Binding a DUF4365 domain-containing protein with a helical minibinder

This site on a DUF4365 domain-containing protein from Rhizobium leguminosarum poses a mixed chemical problem. A tryptophan on a strand lies among largely polar, often basic loops, so a binder has to cover nonpolar surface without stranding the charges around it. The structures and effects described here are all predictions, and none comes from measurement.

Target sequence: MDVKSSQGTGNAALHYAAWQLSRKGWNVMLTARNSKGSDLFCSNDAETIMFGVQSKGLTKRDPVGLGTNLHNLRSDWWIITIKAKTDAPICYIMTLNEVKELCHHSDPTKSRNGVSSIWLQPAGYDQPQFKEAWHRFETLK

Starting binder, 94 residues: MELDEEEREYLRRLKKAADDAMSKVSRLYEKSKKKYPEKYFQLFDYLADARDLTDKALNGEISLDEFYRNFEEILSAIRKAEKELGISVLEIEQ

Here is the predicted structure of the unmutated complex.
Amino acid sequence: MDVKSSQGTGNAALHYAAWQLSRKGWNVMLTARNSKGSDLFCSNDAETIMFGVQSKGLTKRDPVGLGTNLHNLRSDWWIITIKAKTDAPICYIMTLNEVKELCHHSDPTKSRNGVSSIWLQPAGYDQPQFKEAWHRFETLK
Amino acid sequence: MELDEEEREYLRRLKKAADDAMSKVSRLYEKSKKKYPEKYFQLFDYLADARDLTDKALNGEISLDEFYRNFEEILSAIRKAEKELGISVLEIEQ
Repeated sequence: MDVKSSQGTGNAALHYAAWQLSRKGWNVMLTARNSKGSDLFCSNDAETIMFGVQSKGLTKRDPVGLGTNLHNLRSDWWIITIKAKTDAPICYIMTLNEVKELCHHSDPTKSRNGVSSIWLQPAGYDQPQFKEAWHRFETLK
Repeated sequence: MELDEEEREYLRRLKKAADDAMSKVSRLYEKSKKKYPEKYFQLFDYLADARDLTDKALNGEISLDEFYRNFEEILSAIRKAEKELGISVLEIEQ
């Protein structure tokens, strides 16, 4: 059931991130299917701070696929959750700029398909400053 | 023509093998203390190409015949890159 397992991993990660944000005091809205941009939209009670979140879920410490064009990446913030289907997921909180700066681009002139493939390696996201760094959202002012 | 269940299951296994191989390359690169980044990322990129090609076949974007023709070329590149690094990451039984 590999397809269902992958879909379940993404769902587990998304709801875990939403739960963490909610218990830390954010108003959290899961966006509708086919929504442009973020998987989550978050605000404080006064609605003076608002931000979007892209959620990525993985069963293991694996590379994250980012597609073929960085301009298609949305959301101000990214939460990458590994071990998403276990009792102890691990989340990495990164800005979109950090994701773009740390990802690996394939060279399309050297690709057999002529397509740039973009991946964020574990060495890029698994860093102390991102690990469980939920406090970073509180610096939005 | 649509893929039958056996063909679809084979492609799913192949995609998983490519995903697993990409994960293994990432881990081996870190274990080497990031030696030979050009060779490791070249192998990673070929595996990503194989994964993407398999997805296109599963989604019906290309025929199975077109898949096999292109896959043989990518697999050859993967095997050459594996040999240059002295590793084996893509496990395909048939």

At the outset, binder helix 1 runs beside the target's K60 to P63 loop. Helix 2 crosses target W119 and follows the H104 to N113 loop, and helix 3 reaches target R112. Each variant is made from the best design so far, the reference, which changes only when a variant beats it.

1. Against the starting design, D19Y, D20E and R51H are predicted to give a better binder. On helix 1, D19 has no lasting contact, whereas Y19 lies against target D62, P63 and W119 and hydrogen-bonds to the P63 backbone. On helix 2, H51 rests on target W119, which R51 only grazes. Position 20 stays free. The new rings plausibly bury more of the tryptophan, though no replacement is isolated. All three carry forward.

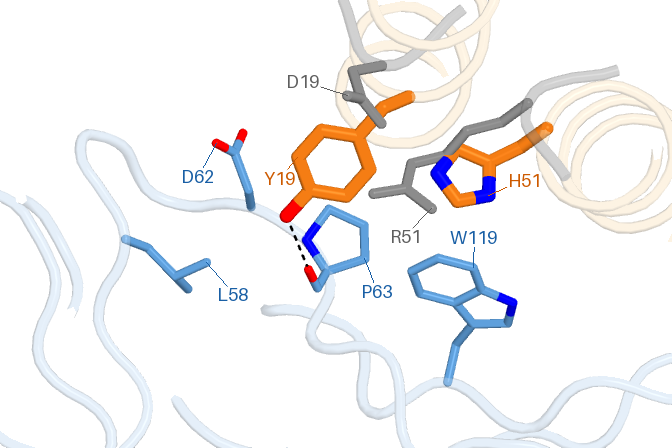
D19Y and R51H near target L58, D62, P63 and W119, with old side chains gray, new ones orange and target residues blue. Dashes in these pictures mark polar contacts in a single prediction; the discussion ignores those that don't recur across predictions.

2. For binding, E30D, F44P and D45N presumably make the variant far inferior to the reference. The pose shifts. Binder E30's salt bridge to target R61 gives way to a like-charge approach to target D126. P44 gives up the ring's packing against target P63, H104, W119 and Q121, and N45 loses hydrogen bonds to target H104 and S106. Proline may also distort helix 2.

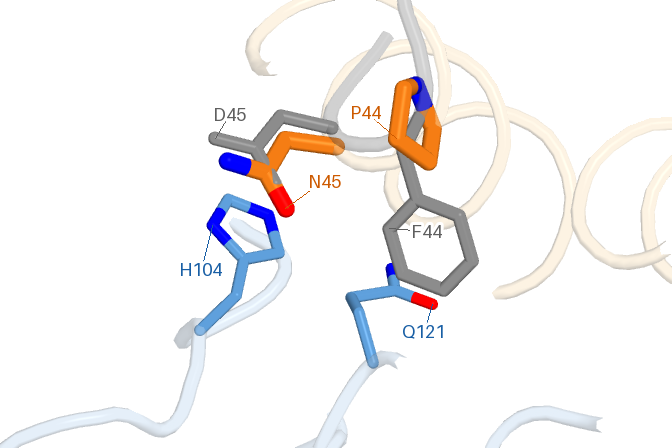
D45N and F44P near target H104 and Q121, with the old binder laid onto the new pose.

3. For Q42E with T54S, the computed verdict is an equivalent binder. On helix 2, E42 turns a glancing contact with target K110 into a salt bridge, while position 54 stays out of contact. The ion pair may only repay the cost of displacing water. The reference stands.

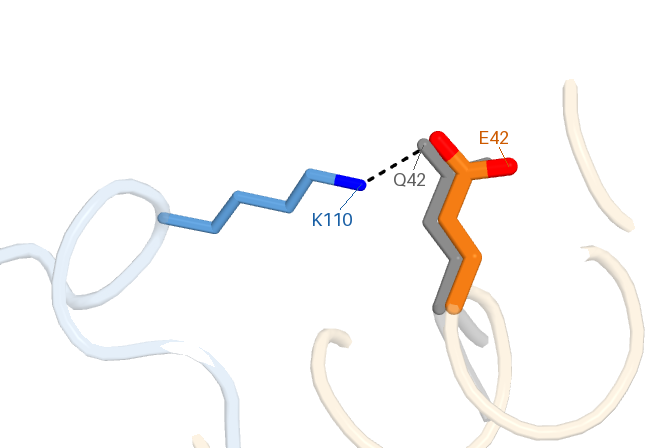
Q42E beside target K110.

4. With E30Q, F44I and D52A, the binder is predicted to bind far less tightly. No reliable complex emerges, leaving only the old contacts to reason from. The replacements remove the charge facing target R61, the ring against target W119 and the carboxylate bonded to target S117, so the blame cannot be divided.

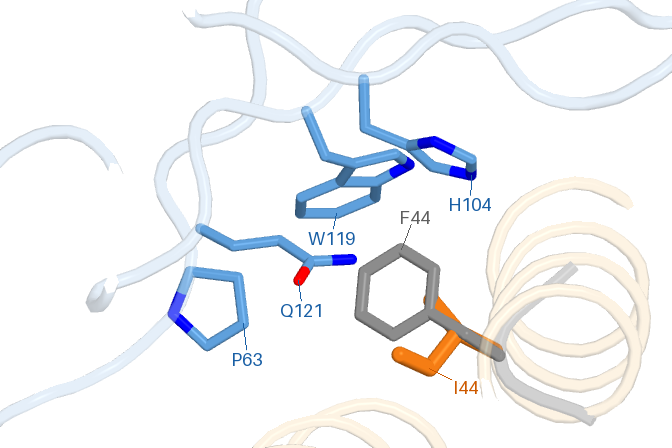
F44I on the earlier pose, among target P63, H104, W119 and Q121.

5. After Y19F and F44Y, a large loss in affinity is expected. The binder finds no convincing position. F19 lacks the hydroxyl for bonding to the backbone of target P63, while Y44 adds one to a closely surrounded ring. Either could matter, and aromatic character alone seems insufficient.

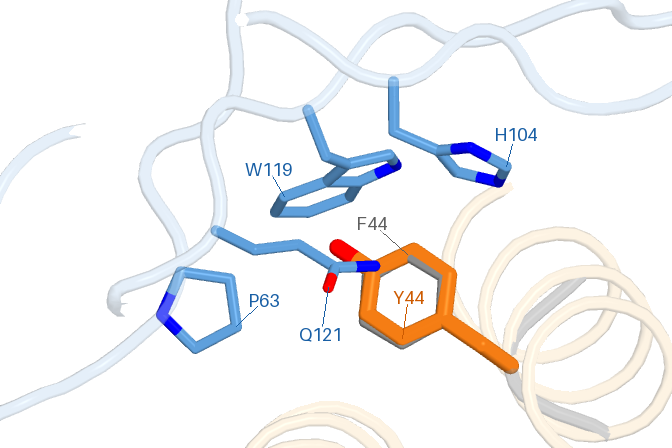
F44Y on the earlier pose, among target P63, H104, W119 and Q121.

6. Against the reference, M22L and F44Y are predicted to leave a much poorer binder. Again the complex is uncertain. The recurrence of Y44 suggests its hydroxyl fits badly, but branched leucine may also fail to reproduce the contact of flexible binder M22 with target W119.

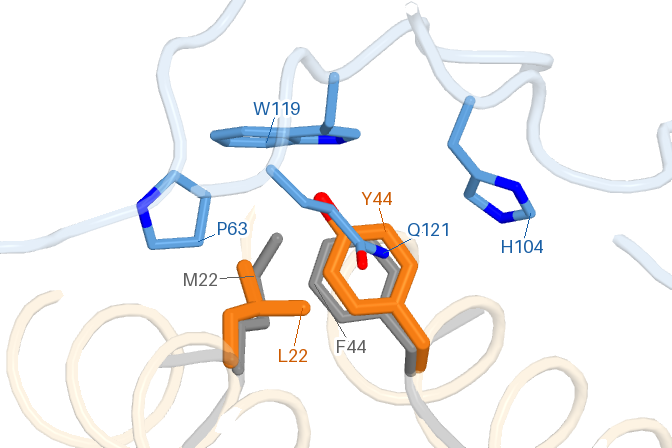
F44Y and M22L on the earlier pose, near target P63, H104, W119 and Q121.

7. S23V and S26N presumably make the variant far inferior at binding the target. It has no dependable placement. In the reference, helix 1 residue S23 hydrogen-bonds to target D62 and the R61 backbone, which a valine side chain cannot do. Binder S26 only brushes target Q121 and P122, so V23 is the likelier culprit, though unproven.

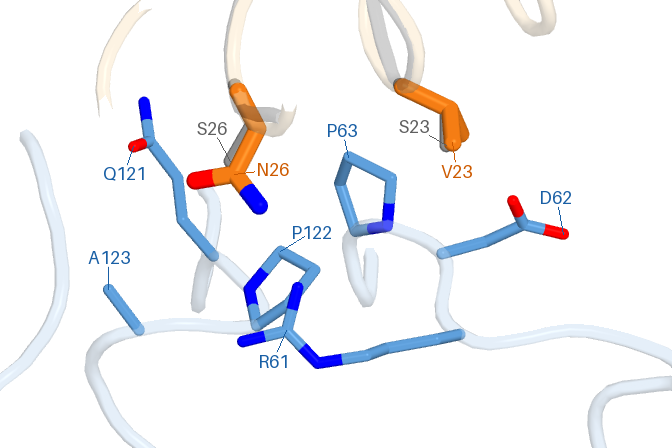
S23V and S26N on the earlier pose, near target R61, D62, Q121 and P122.

8. For S26M with L53F, the predicted verdict is an improved binder. M26 settles against target Q121, which serine hardly reaches, and helix 2 position 53 moves its contact from target N113 to R112. Binder Q42, D45 and Y46 close around target K110, although binder E30 leaves target A123 and D45 loses its bond to target S106. Larger nonpolar side chains probably cover these long polar residues better. Both replacements join the reference.

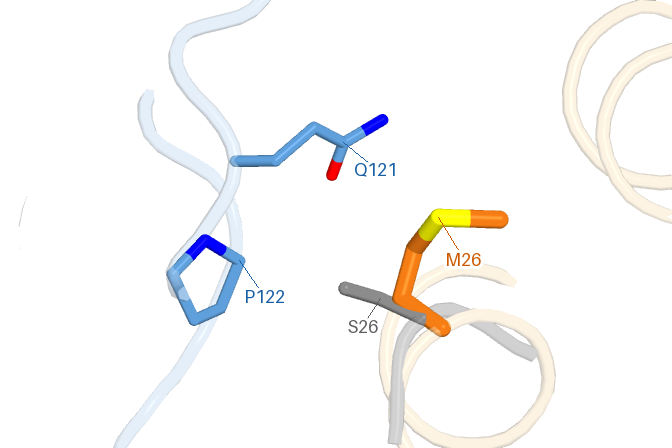
S26M beside target Q121 and P122.

9. With E30Q and D52E, the modelled binder appears to bind far less tightly. No trustworthy arrangement is found. Q30 cannot form the salt bridge to target R61, and the longer E52 may misplace the carboxylate that bonds to target S117. Position 30 is a recurring suspect, but has not been changed alone.

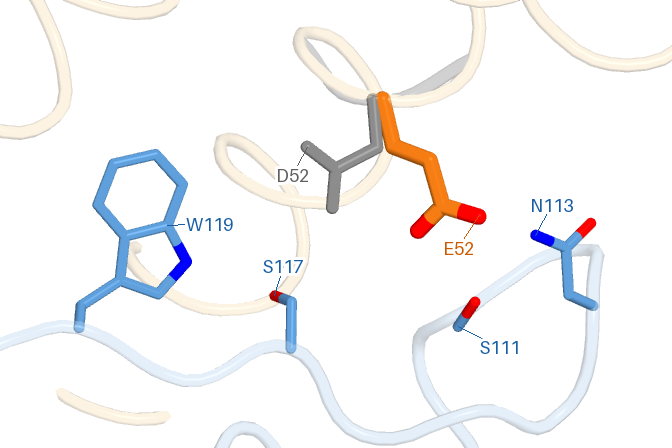
D52E on the earlier pose, near target S111, N113, S117 and W119.

10. After S23N and K56Y, the binder is expected to lose much of its affinity. The new contacts cannot be assigned. Asparagine is polar but may be too long to replace the serine's bond to target D62, while on helix 2 a bulky ring supplants the lysine resting against target N113.

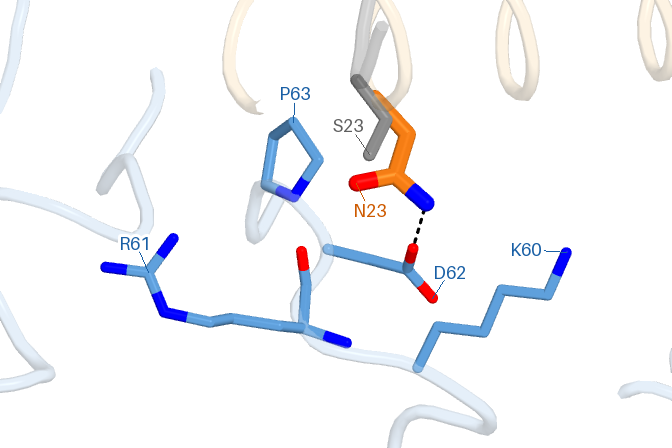
S23N near target K60, R61, D62 and P63.

11. Against the reference, E30Q and F41V are predicted to leave a much poorer binder. No clear binding mode survives. The charge paired with target R61 is gone again, and valine is probably too short to reach target H104 as binder F41 does.

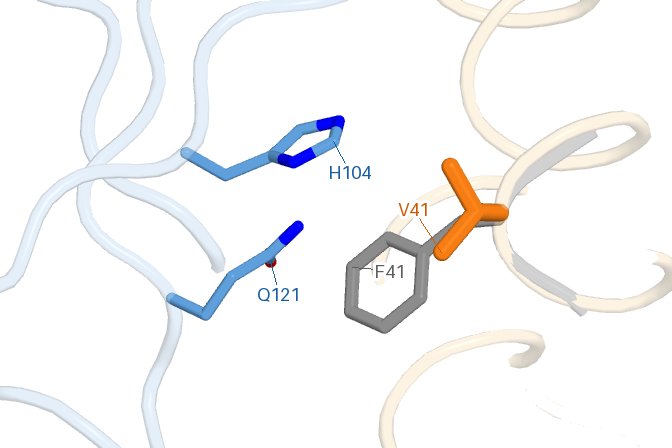
F41V on the earlier pose, near target H104 and Q121.

12. In binding terms, E30Y and E73Q presumably make the variant far inferior. Binder Y30 trades the salt bridge with target R61 for packing and a backbone hydrogen bond at target A123. On helix 3, Q73 reduces the salt bridge with target R112 to a hydrogen bond. These neutral contacts apparently do not compensate for the two charges removed.

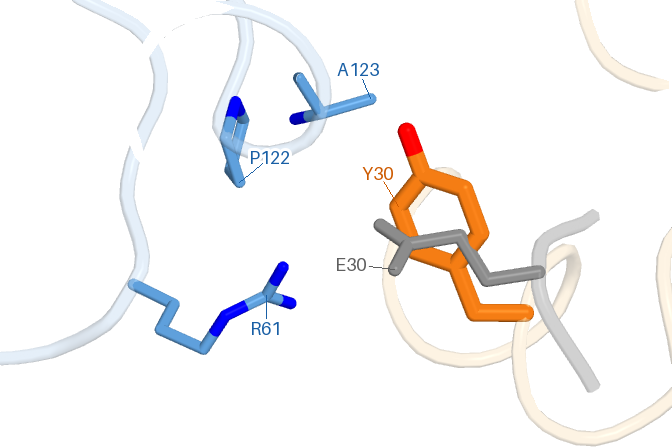
E30Y near target R61, P122 and A123.

13. For F44Q with D45N, the computed verdict is a severely impaired binder. It cannot be placed with confidence. Glutamine is probably a poor substitute for a ring lying against target P63 and W119, and N45 neutralizes a carboxylate that bonds to target H104 and the D107 backbone.

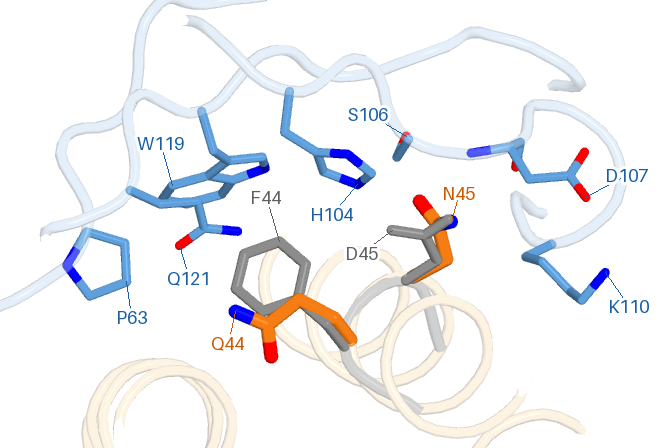
D45N and F44Q on the earlier pose, near target P63, H104, D107 and W119.

14. With F44T and E73Q, the binder is predicted to hold the target far less tightly. T44 merely skims target Q121 and leaves target P63, H104 and W119, while Q73 again keeps a hydrogen bond to target R112 in place of the salt bridge. Lost ring packing is the likelier cause, although this pair does not isolate it.

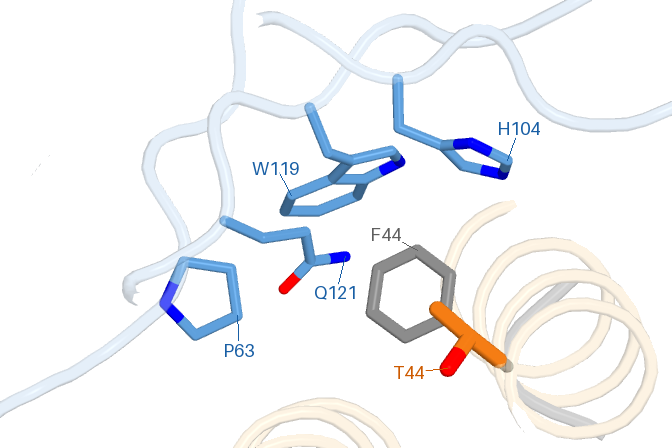
F44T among target P63, H104, W119 and Q121.

15. After K16Q, M22R and M26P, a large drop in affinity is predicted. The bound geometry is unresolved. Binder K16 has no persistent contact, but the methionines cover target W119 and Q121. Arginine brings charge to a packing position, and proline may disrupt helix 1.

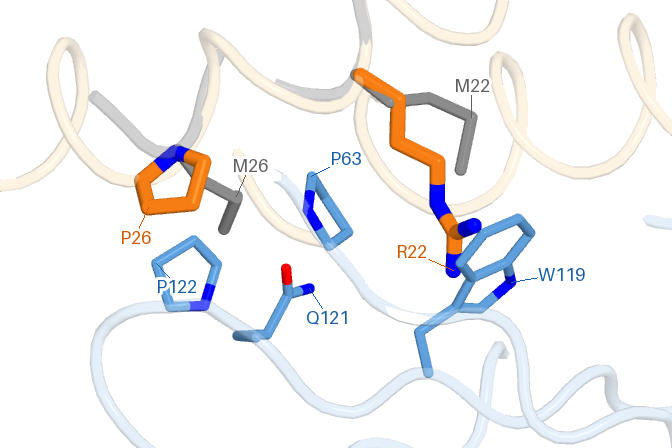
M22R and M26P on the earlier pose, near target P63, W119, Q121 and P122.

16. Against the reference, D52L and A77E are predicted to give a better binder. L52 exchanges the hydrogen bond to target S117 for nonpolar contact with target V115, while position 77 on helix 3 stays free of the target. Binder D49 gains a bond to target S111, and binder E73 loses its salt bridge to target R112. Leucine against valine is a plausible source of the gain, though E77 could contribute. Both carry forward.

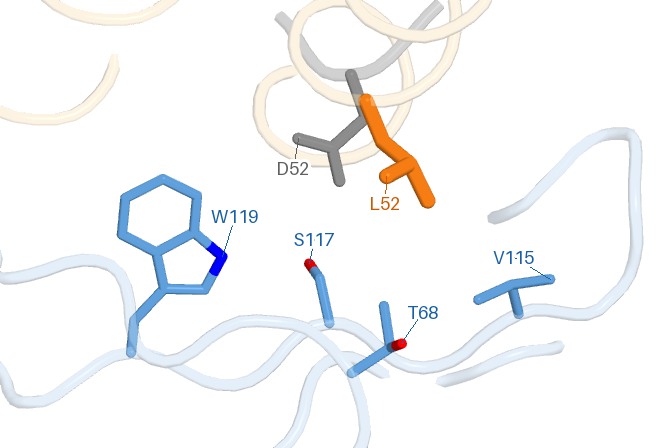
D52L near target T68, V115, S117 and W119.

17. M22R, F41Q and Y46R presumably make the variant a far inferior binder. No credible complex results. The old side chains lie against target W119, H104 and K110, respectively. Polar substitutes likely spoil that packing, and binder R46 may also repel the target lysine.

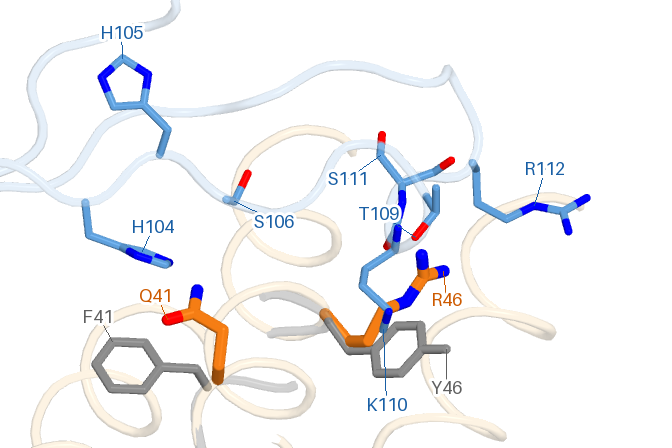
F41Q and Y46R on the earlier pose, near target H104, K110 and R112.

18. For N70R with E73H, the predicted verdict is an impaired binder. On helix 3, N70 lies against target R112 and hydrogen-bonds to it, whereas R70 only grazes target R112 and N113. H73 keeps contact with that arginine, but binder I74 leaves it and binder D49 loses a bond to its backbone. A more positive surface probably suits it poorly.

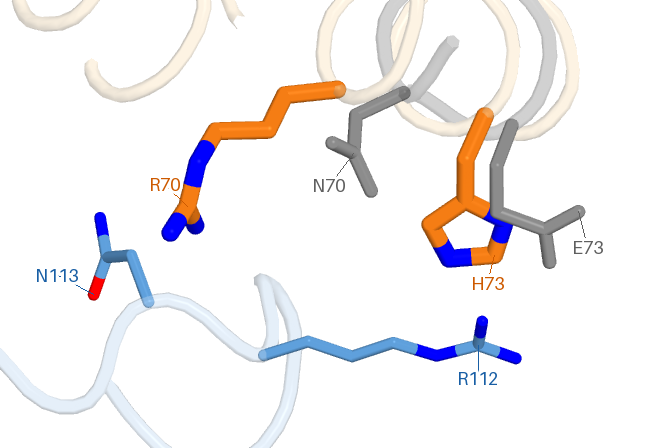
N70R and E73H beside target R112 and N113.

19. With H51R and I74Q, the binder is expected to bind less tightly. Position 51 still meets target W119, position 74 still meets target R112, and binder E73 even regains its salt bridge there. The contacts do not explain the loss.

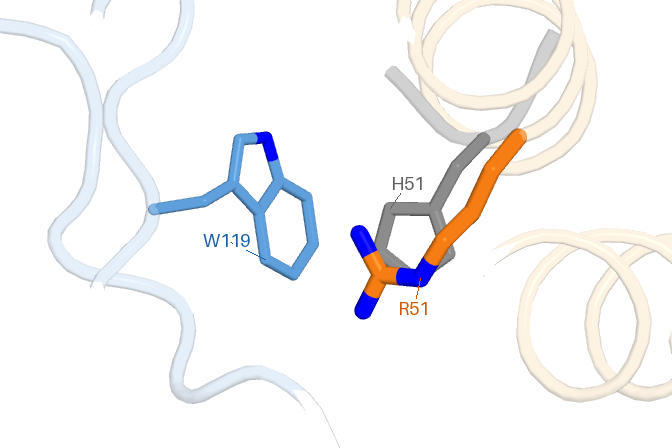
H51R beside target W119.

The best design is variant 16, carrying D19Y, D20E, S26M, R51H, D52L, L53F and A77E. It is predicted to bind far better than the start, with a confidently modelled interface.

Final sequence: MELDEEEREYLRRLKKAAYEAMSKVMRLYEKSKKKYPEKYFQLFDYLADAHLFTDKALNGEISLDEFYRNFEEILSEIRKAEKELGISVLEIEQ

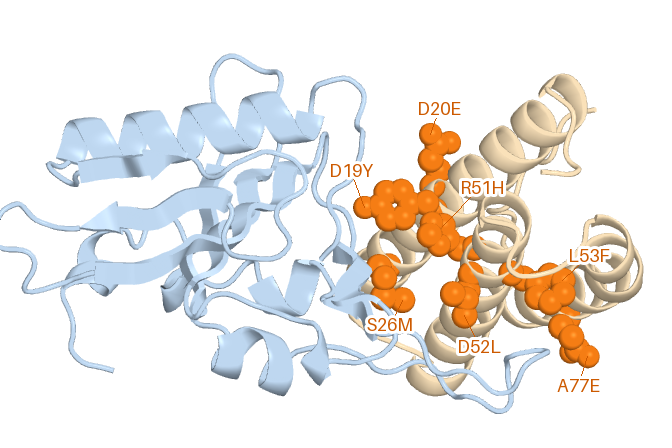
The final complex, with the target pale blue, the binder pale orange and side chains that differ from the start as orange spheres.

The predictions favor a largely nonpolar cover over target P63 and W119, although every variant combines replacements, so individual roles remain inferences. Binder F44 is central, supported by Y19, M22, A48 and H51. Around them, they favor substantial hydrophobic side chains: binder M26 on target Q121, F41 on target H104, L52 on target V115 and F53 on target R112 and N113.

At the polar margins they favor a small hydroxyl at binder position 23 for target D62, glutamate at 30 for target R61, aspartates at 45 and 49 for the target's H104 to R112 loop, and asparagine at 70 for target R112. Salt bridges seem unequal: adding one to target K110 brings no evident gain, and the best design does without the one from binder E73. The predictions argue against replacing binder F44, even with tyrosine, altering S23 or E30, putting proline in the contacting helices, or placing arginine opposite target W119, K110 or R112.